Mutating an antibody Fv against a Gemmatimonadota DUF2218 protein

The starting design is an antibody Fv modelled against a helix and neighbouring loops of a DUF2218 domain-containing protein from Gemmatimonadota. All structures and binding outcomes here are computed, not measured.

Starting design: VH: QVQLVQSGAEVKKPGASVKVSCKASGYTFTDHYMNWVRQAPGQGLEWMGEIFIDAGRTYYDEKFQGRVTMTRDTSISTAYMELSRLRSDDTAVYYCARGGSPWDLTLYYWGQGTTVTVSS VL: DIQMTQSPSFLSASVGDRVTITCRASQSISNYLAWYQQKPEKAPKRLIYKASNLDSGVPSRFSGSGSGTEFTLTISSLQPEDFATYYCQQRSIHPLTFGQGTKLEIK

Target: MTMVHEVSTSLRSEDVLLRAKRFFGERVPQYAAFPEREGAGWLLLRGQGGEEIVISASTIEAVTAVRASTLLFDAQVARFLSTLPPAADPMTQRAAAPAA

Computed backbone of the complex, before any changes:
């Protein structure tokens, strides 16, 4: 079962995807993944054991929605997404009532 | 404490190039965009472009496309703006500037400015 | 490109006056707008970000409002140190354009 990971970031979509290439390319060989296919707003990375990571990023004005799915690299994807700056002030978001 | 310290004033002849540096300190350099803004004497502010430091990806205003190159050296936390084929109307103060926070990218931190004079 | 048009380009006012400067975007920029103050021979200083948020250390007489295409900067009671040129800038869509500026003079 493939989990979809989502975040919003202030980085533009192209910069998110370039950051992903560096992040996954710099992992130790066991967890490294390299570009296999890419297009406007999306990137497919492949690990050395055939592990797949698909990342999409779409910018509307100053906010980029990032979605990622993977088979077997969920912890690494979560770590990558945690490196992205938030799209909104965490203090302001924490003070707002959560959606039901 | 965030600081942006720029290189000194330059005098150039038409047709030459200039490379202005901007040394950053007080924050994680690779997490931010660096912007370049210029201001000709008696004129308004003009955005030239920006670079995402981590990836080195650039966004230029069309009017400078082909003449401007923005780069960085992450080992010394320094951003660069190079403008080629200089004309007299490139005489201006050139600023580097960074957004206020990771979630507020409008420019808050400014370098002191670098005066570039282009004259024959 | 998004054009940012400020009005007025030049404004003369007395100490204590309420001053309003407007900035109009040629298309919607939501609230991704900042206001800057610039004094002669100095780098710009940001006053307001995201249309209405006052930066730390900026006097409370400054306020910003608006969203979409029309934005205002208001100085509720003009002080002598407010003599400067003011710029708006949008950061919604590249290129990140500035308004042409408003020069505020004190009578």
């Amino acid at each position: 079962m493939t989990m979809v990971h989502e975040v919003s970031t202030s980085l533009r979509s192209e910069d998110v995807l370039l950051r992903a290439k560096r992040f996954f390319g710099e992992r130790v060989p066991q967890y490294a993944a390299f570009p296999e296919r890419e297009g406007a707003g999306w990137l497919l990375l492949r690990g050395q054991g055939g592990e797949e990571i698909v990342i999409s990023a779409s910018t509307i004005e100053a906010v980029t929605a990032v979605r990622a799915s993977t088979l077997l690299f969920d912890a690494q994807v979560a770590r990558f997404l945690s490196t992205l700056p938030p799209a909104a002030d965490p203090m302001t978001q924490r003070a707002a009532a959560p959606a039901a | 404490q965030v600081q942006l310290v720029q290189s000194g004033a330059e005098v150039k002849k038409p047709g030459a190039s200039v490379k202005v540096s901007c040394k950053a300190s007080g924050y994680t350099f690779t997490d931010h965009y660096m912007n370049w803004v210029r201001q000709a004497p008696g004129q308004g502010l003009e955005w030239m472009g920006e670079i995402f430091i981590d990836a080195g990806r650039t966004y230029y205003d069309e009017k400078f496309q082909g003449r401007v190159t923005m780069t960085r050296d992450t080992s010394i936390s320094t951003a660069y703006m190079e403008l080629s084929r200089l004309r007299s109307d490139d005489t201006a103060v050139y600023y580097c500037a960074r957004g206020g926070s990771p979630w507020d990218l409008t420019l808050y931190y400014w370098g002191q400015g670098t005066t570039v004079t282009v004259s024959s | 490109d998004i054009q940012m048009t400020q009005s007025p380009s030049f404004l003369s006012a007395s100490v204590g006056d309420r001053v309003t400067i407007t900035c109009r975007a040629s298309q919607s920029i939501s609230n991704y707008l900042a206001w800057y103050q610039q004094k002669p021979e100095k780098a710009p200083k940001r006053l307001i970000y995201k249309a209405s948020n006052l930066d730390s250390g900026v006097p409370s007489r400054f306020s910003g409002s608006g969203s979409g295409t029309e934005f205002t900067l208001t100085i509720s009671s003009l002080q002598p140190e407010d003599f400067a040129t003011y710029y708006c800038q949008q950061r919604s869509i590249h290129p990140l354009t500035f308004g042409q500026g408003t020069k505020l003079e004190i009578k």

H: and L: mark the binder's heavy and light chains, each numbered sequentially; unprefixed residues are the target's. CDR-H1 and CDR-H2 cover R12 and the helix bearing E14, D15, L18, R19 and R22. CDR-H3 reaches S10 and the P85–P90 stretch, while the light chain meets R12, E61 and A62.

Candidate 1. H:D54W/H:L105S/L:R91L replaces salt bridges to R19 and R22, packing against S10, and a glancing contact with A62, respectively. The predicted verdict is a badly impaired binder, with no reliable pose. Losing the acid beside two arginines may matter, but the three effects can't be separated.

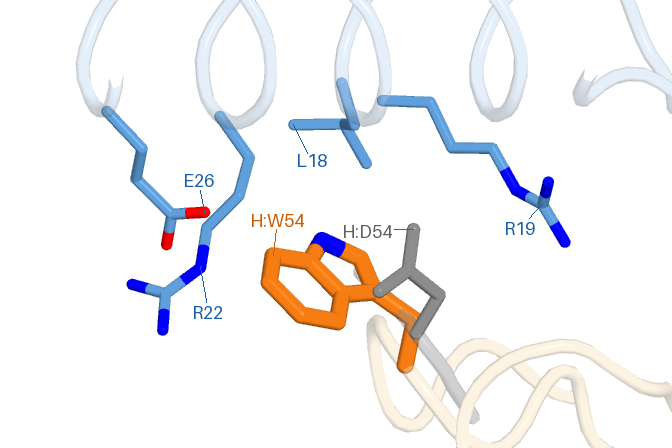
H:D54W near R19 and R22, with the old side chain gray, the new one orange and target residues blue. Dashes in these pictures mark polar contacts in a single prediction; the text goes by what most predictions agree on, which may be fewer bonds.

Candidate 2. L:H94Q changes a CDR-L3 histidine lying against R12. The variant is predicted to associate more readily than the start and becomes the parent sequence. Glutamine also lies against R12, so the contacts don't explain the gain.

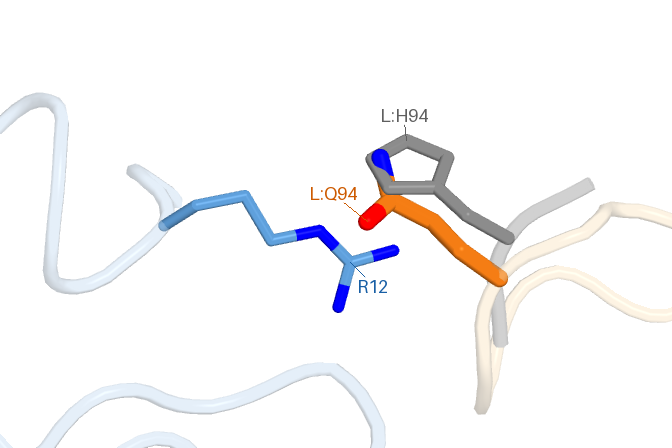
L:H94Q beside R12.

Candidate 3. H:W103G removes the CDR-H3 ring covering P86, A88, D89 and P90. Set against the parent sequence, its predicted binding is far inferior. Glycine makes a backbone hydrogen bond with P86, but the pose shifts and H:P102 loses its bond to S10. The loop may become too flexible.

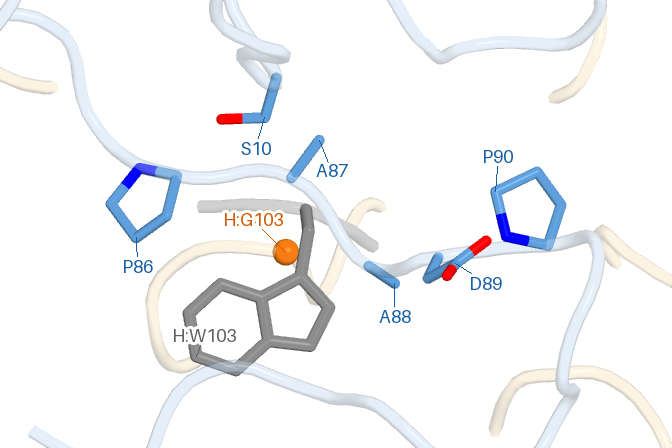
H:W103G with S10 and P86–P90.

Candidate 4. H:W103S puts serine in place of that same tryptophan along P86–P90. Predicted engagement intensifies, and the mutation is kept. Serine hydrogen-bonds to the P86 backbone, H:P102 settles against P85, and L:K50 bonds to the A88 backbone. A small hydroxyl side chain probably suits this loop's accessible main chain.

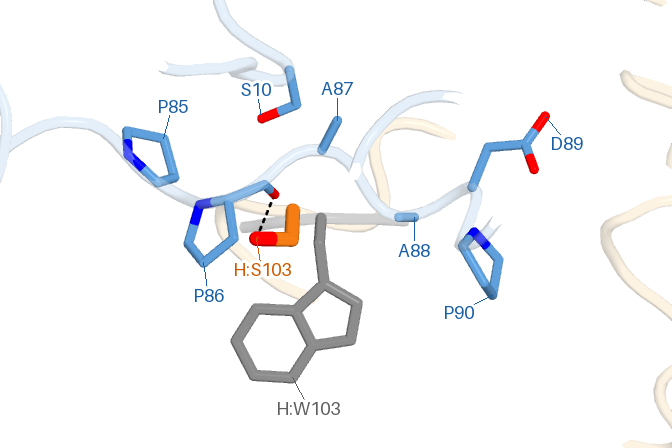
H:W103S with P85, P86 and A88.

Candidate 5. H:E50W replaces the CDR-H2 glutamate that forms a salt bridge with R12. The modelled interface is much less stable than the parent sequence's, and no convincing pose emerges. Tryptophan cannot balance the arginine's charge and may also crowd it.

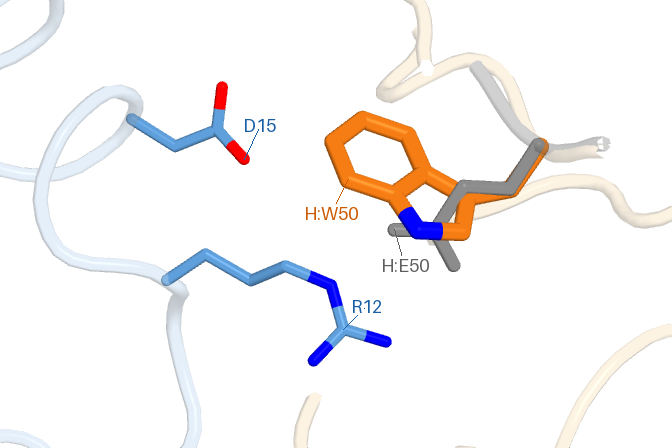
H:E50W overlaid on the earlier pose, near R12 and D15.

Candidate 6. H:A55Y enlarges a CDR-H2 alanine touching L18. The predicted effect is about neutral, so the parent sequence stays. Tyrosine spreads over L18, R19 and R22, but H:D54 loses its salt bridge to R19, which plausibly cancels the extra packing.

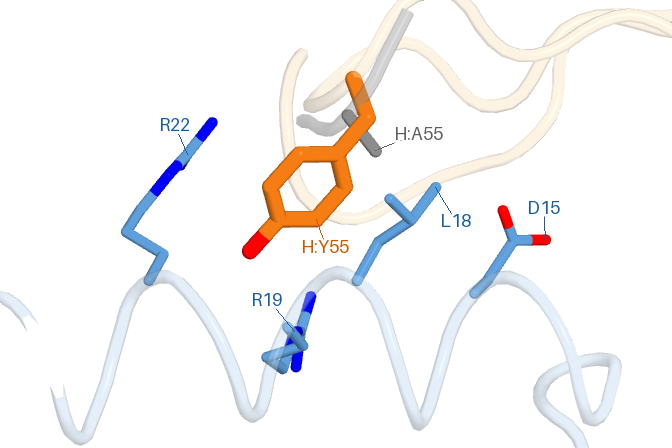
H:A55Y beside L18, R19 and R22.

Candidate 7. H:S103N substitutes an amide for the serine bonded to the P86 backbone. The computed verdict is a greatly impaired binder. Asparagine lies against A87 and A88 instead, and the L:K50 bond to A88 also disappears. Polarity alone seems insufficient without serine's geometry.

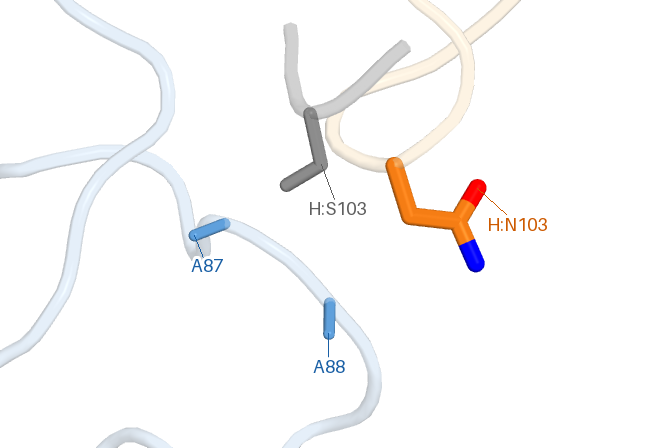
H:S103N near A87 and A88.

Candidate 8. H:D31Q/H:P102V/L:Y32V alters an aspartate now only grazing R19, a proline contacting S10 and P85, and a tyrosine covering E61 and A62. The variant is expected to associate far less readily than the parent sequence. H:Q31 finds no lasting contact, H:V102 keeps proline's contacts, and L:V32 only brushes A62, while L:S30 meets E61. Lost aromatic packing or a looser CDR-H3 could be responsible.

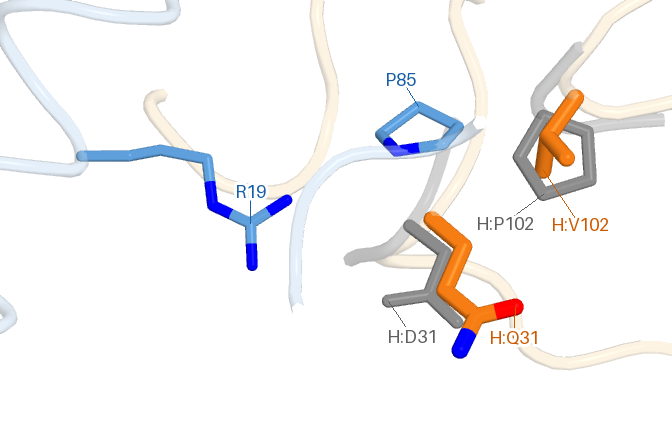
H:P102V and H:D31Q with P85 and R19.

Candidate 9. L:S30R/L:Y32H/L:Q94G changes a serine skimming E61, the tyrosine over E61 and A62, and the glutamine against R12. Compared with the parent sequence, predicted binding is far inferior. The complex has no dependable pose; reduced packing at two sites is a possible cause.

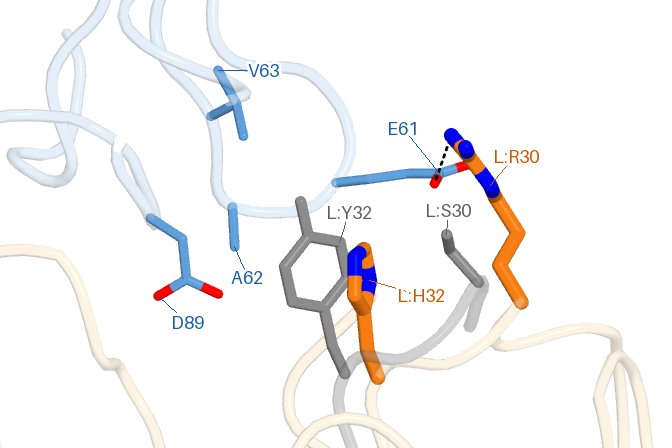
L:Y32H and L:S30R near E61, A62 and V63.

Candidate 10. H:R57Y/H:L105F/L:Q94T replaces the arginine that spans E14, D15 and L18 and pairs with D15, plus the residues against S10 and R12. Predicted engagement fades sharply, leaving no trustworthy pose. Removing a positive charge from the acidic patch is one suspect, though this candidate doesn't isolate it.

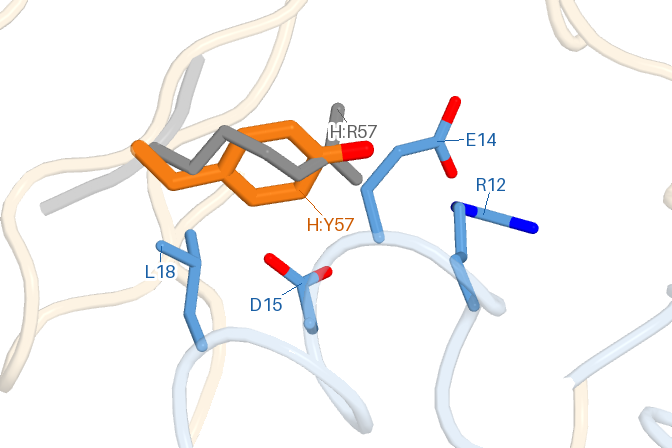
H:R57Y overlaid on the earlier pose, near E14, D15 and L18.

Candidate 11. H:S103F puts a ring where serine bonds to the P86 backbone. The interface is predicted to be much less stable. Phenylalanine lies along A87–P90, the pose moves, and the bonds to P86 and A88 are lost. As with tryptophan, broad packing appears a poor substitute for those hydrogen bonds.

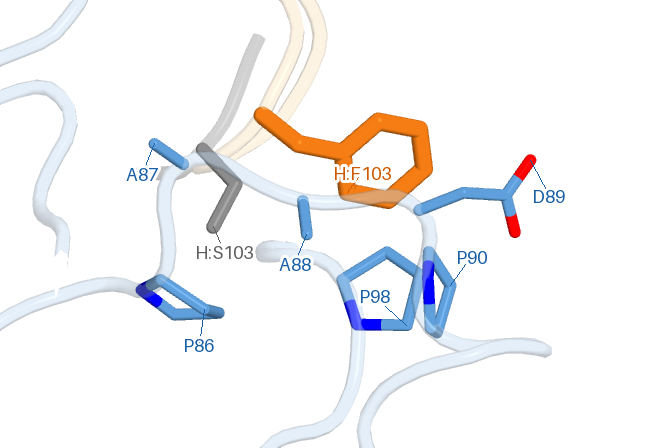
H:S103F alongside P86–P90.

Candidate 12. H:P102N/L:S30R/L:S92R changes the proline at S10 and P85 and two serines at the fringe of E61, the second also near A62. The prediction is strongly unfavorable. L:R30 gains a salt bridge to E61, which L:R92 only grazes. The binder shifts, H:N102 moves onto P86, and CDR-H3 loses its S10 contacts and its hydrogen bond to P86. That disruption probably outweighs the new charge pair.

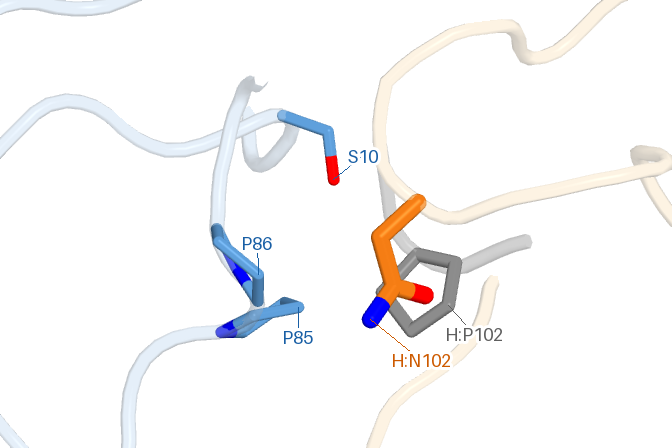
H:P102N with S10, P85 and P86.

Candidate 13. H:E50D/H:A55Y/L:Y32W shortens the acid paired with R12, enlarges the alanine on L18, and widens the ring over E61 and A62. The predicted verdict is an improved binder, and all three enter the parent sequence. H:D50 keeps the salt bridge, H:Y55 covers L18, R19 and R22 and hydrogen-bonds to R22, and L:W32 covers A62 and V63. The added packing may outweigh losing the H:D54 bridge to R19 and the L:K50 bond to A88. No single mutation earns the credit, and H:A55Y alone is about neutral.

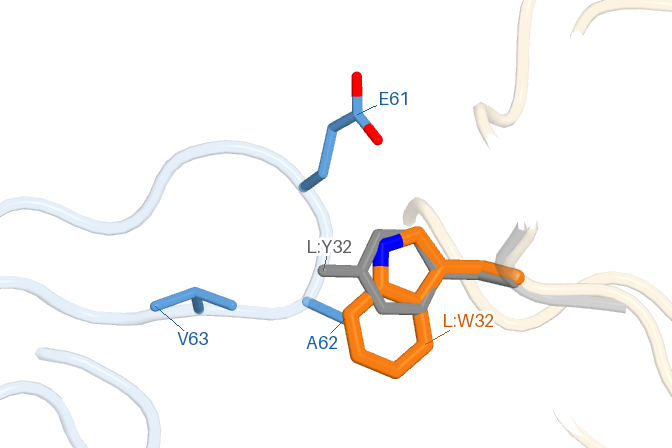
L:Y32W with E61, A62 and V63.

Candidate 14. H:R57Y, now alone, replaces the CDR-H2 arginine that lies on L18 and bridges to both E14 and D15. The variant is predicted to associate far less readily than the parent sequence, with no credible pose. A neutral ring presumably cannot satisfy the two acids.

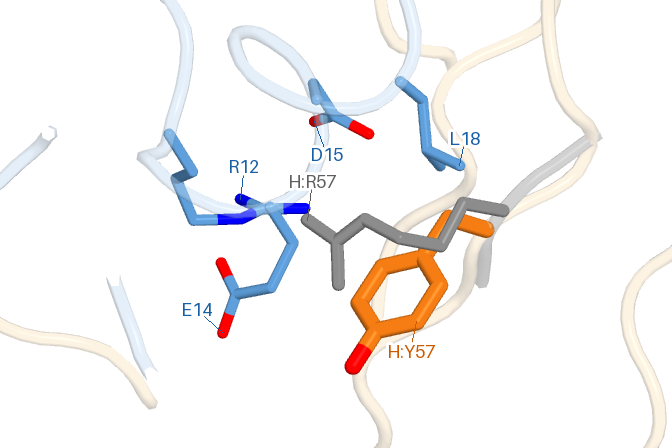
H:R57Y near E14, D15 and L18.

Candidate 15. H:R57K offers lysine to the same E14, D15 and L18 patch. Against the parent sequence, computed binding is far inferior, and the pose is again uncertain. Since the charge is preserved, arginine's reach and its flat, multi-donor guanidinium group probably matter too.

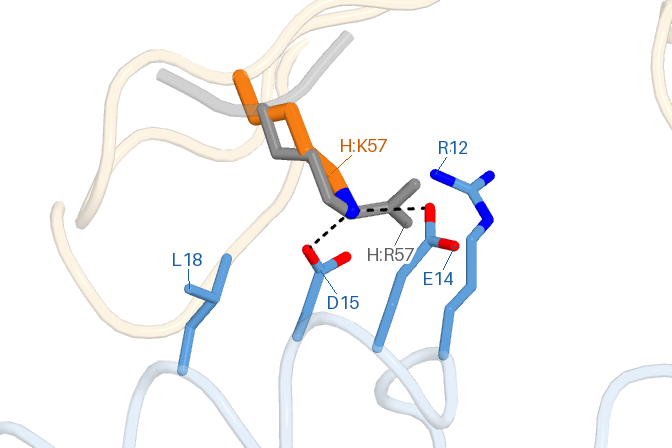
H:R57K near E14, D15 and L18.

Candidate 16. L:Q94F replaces a glutamine that now both touches and hydrogen-bonds to R12. Predicted engagement falls steeply. Phenylalanine keeps only the packing, the pose shifts, and H:S103 loses its bond to P86. New salt bridges from H:D31 and H:D54 to R19 apparently don't compensate.

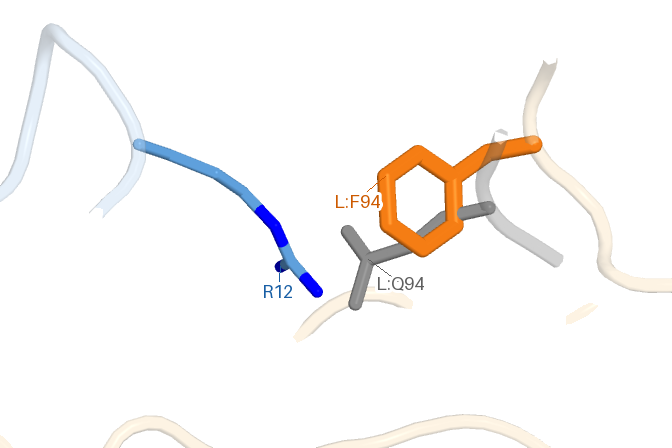
L:Q94F beside R12.

The best design overall is candidate 13, carrying H:E50D/H:A55Y/H:W103S/L:Y32W/L:H94Q. It is predicted to bind far better than the start, with moderate confidence in its modelled interface.

Final design: VH: QVQLVQSGAEVKKPGASVKVSCKASGYTFTDHYMNWVRQAPGQGLEWMGDIFIDYGRTYYDEKFQGRVTMTRDTSISTAYMELSRLRSDDTAVYYCARGGSPSDLTLYYWGQGTTVTVSS VL: DIQMTQSPSFLSASVGDRVTITCRASQSISNWLAWYQQKPEKAPKRLIYKASNLDSGVPSRFSGSGSGTEFTLTISSLQPEDFATYYCQQRSIQPLTFGQGTKLEIK

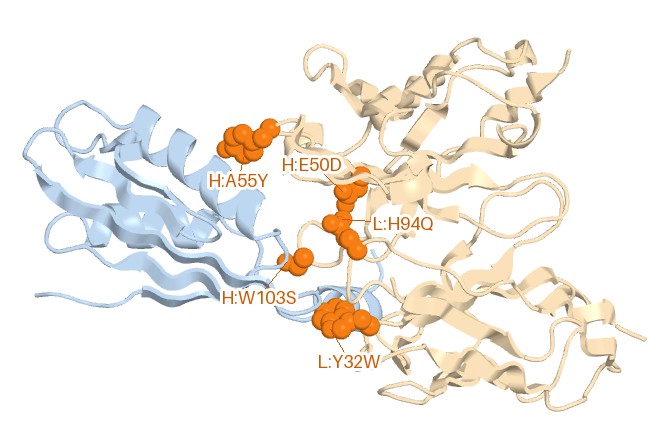
The final complex, with the target pale blue, the binder pale orange and side chains that differ from the start as orange spheres.

For this target, the predictions favor matched charges around the helix: arginine specifically at H:57 for E14 and D15, an acid at H:50 for R12, and probably aspartate at H:54 for R22. Glutamine at L:94 gives R12 a further polar partner. H:Y33 and H:F52 pack against L11 and D15, though neither is varied here.

On the loops, they favor serine at H:103 to bond with the P86 backbone, flanked by H:P102 and H:L105 against S10. A large aromatic at L:32 appears to suit A62 and V63, and H:55 accommodates tyrosine. The evidence for H:54, H:102, H:105 and L:32 comes only from combined mutations.

The predictions argue against trading charged or hydrogen-bonding partners for bulky rings, and against CDR-H3 changes that give up the bonds to S10 and P86, even when new contacts form elsewhere.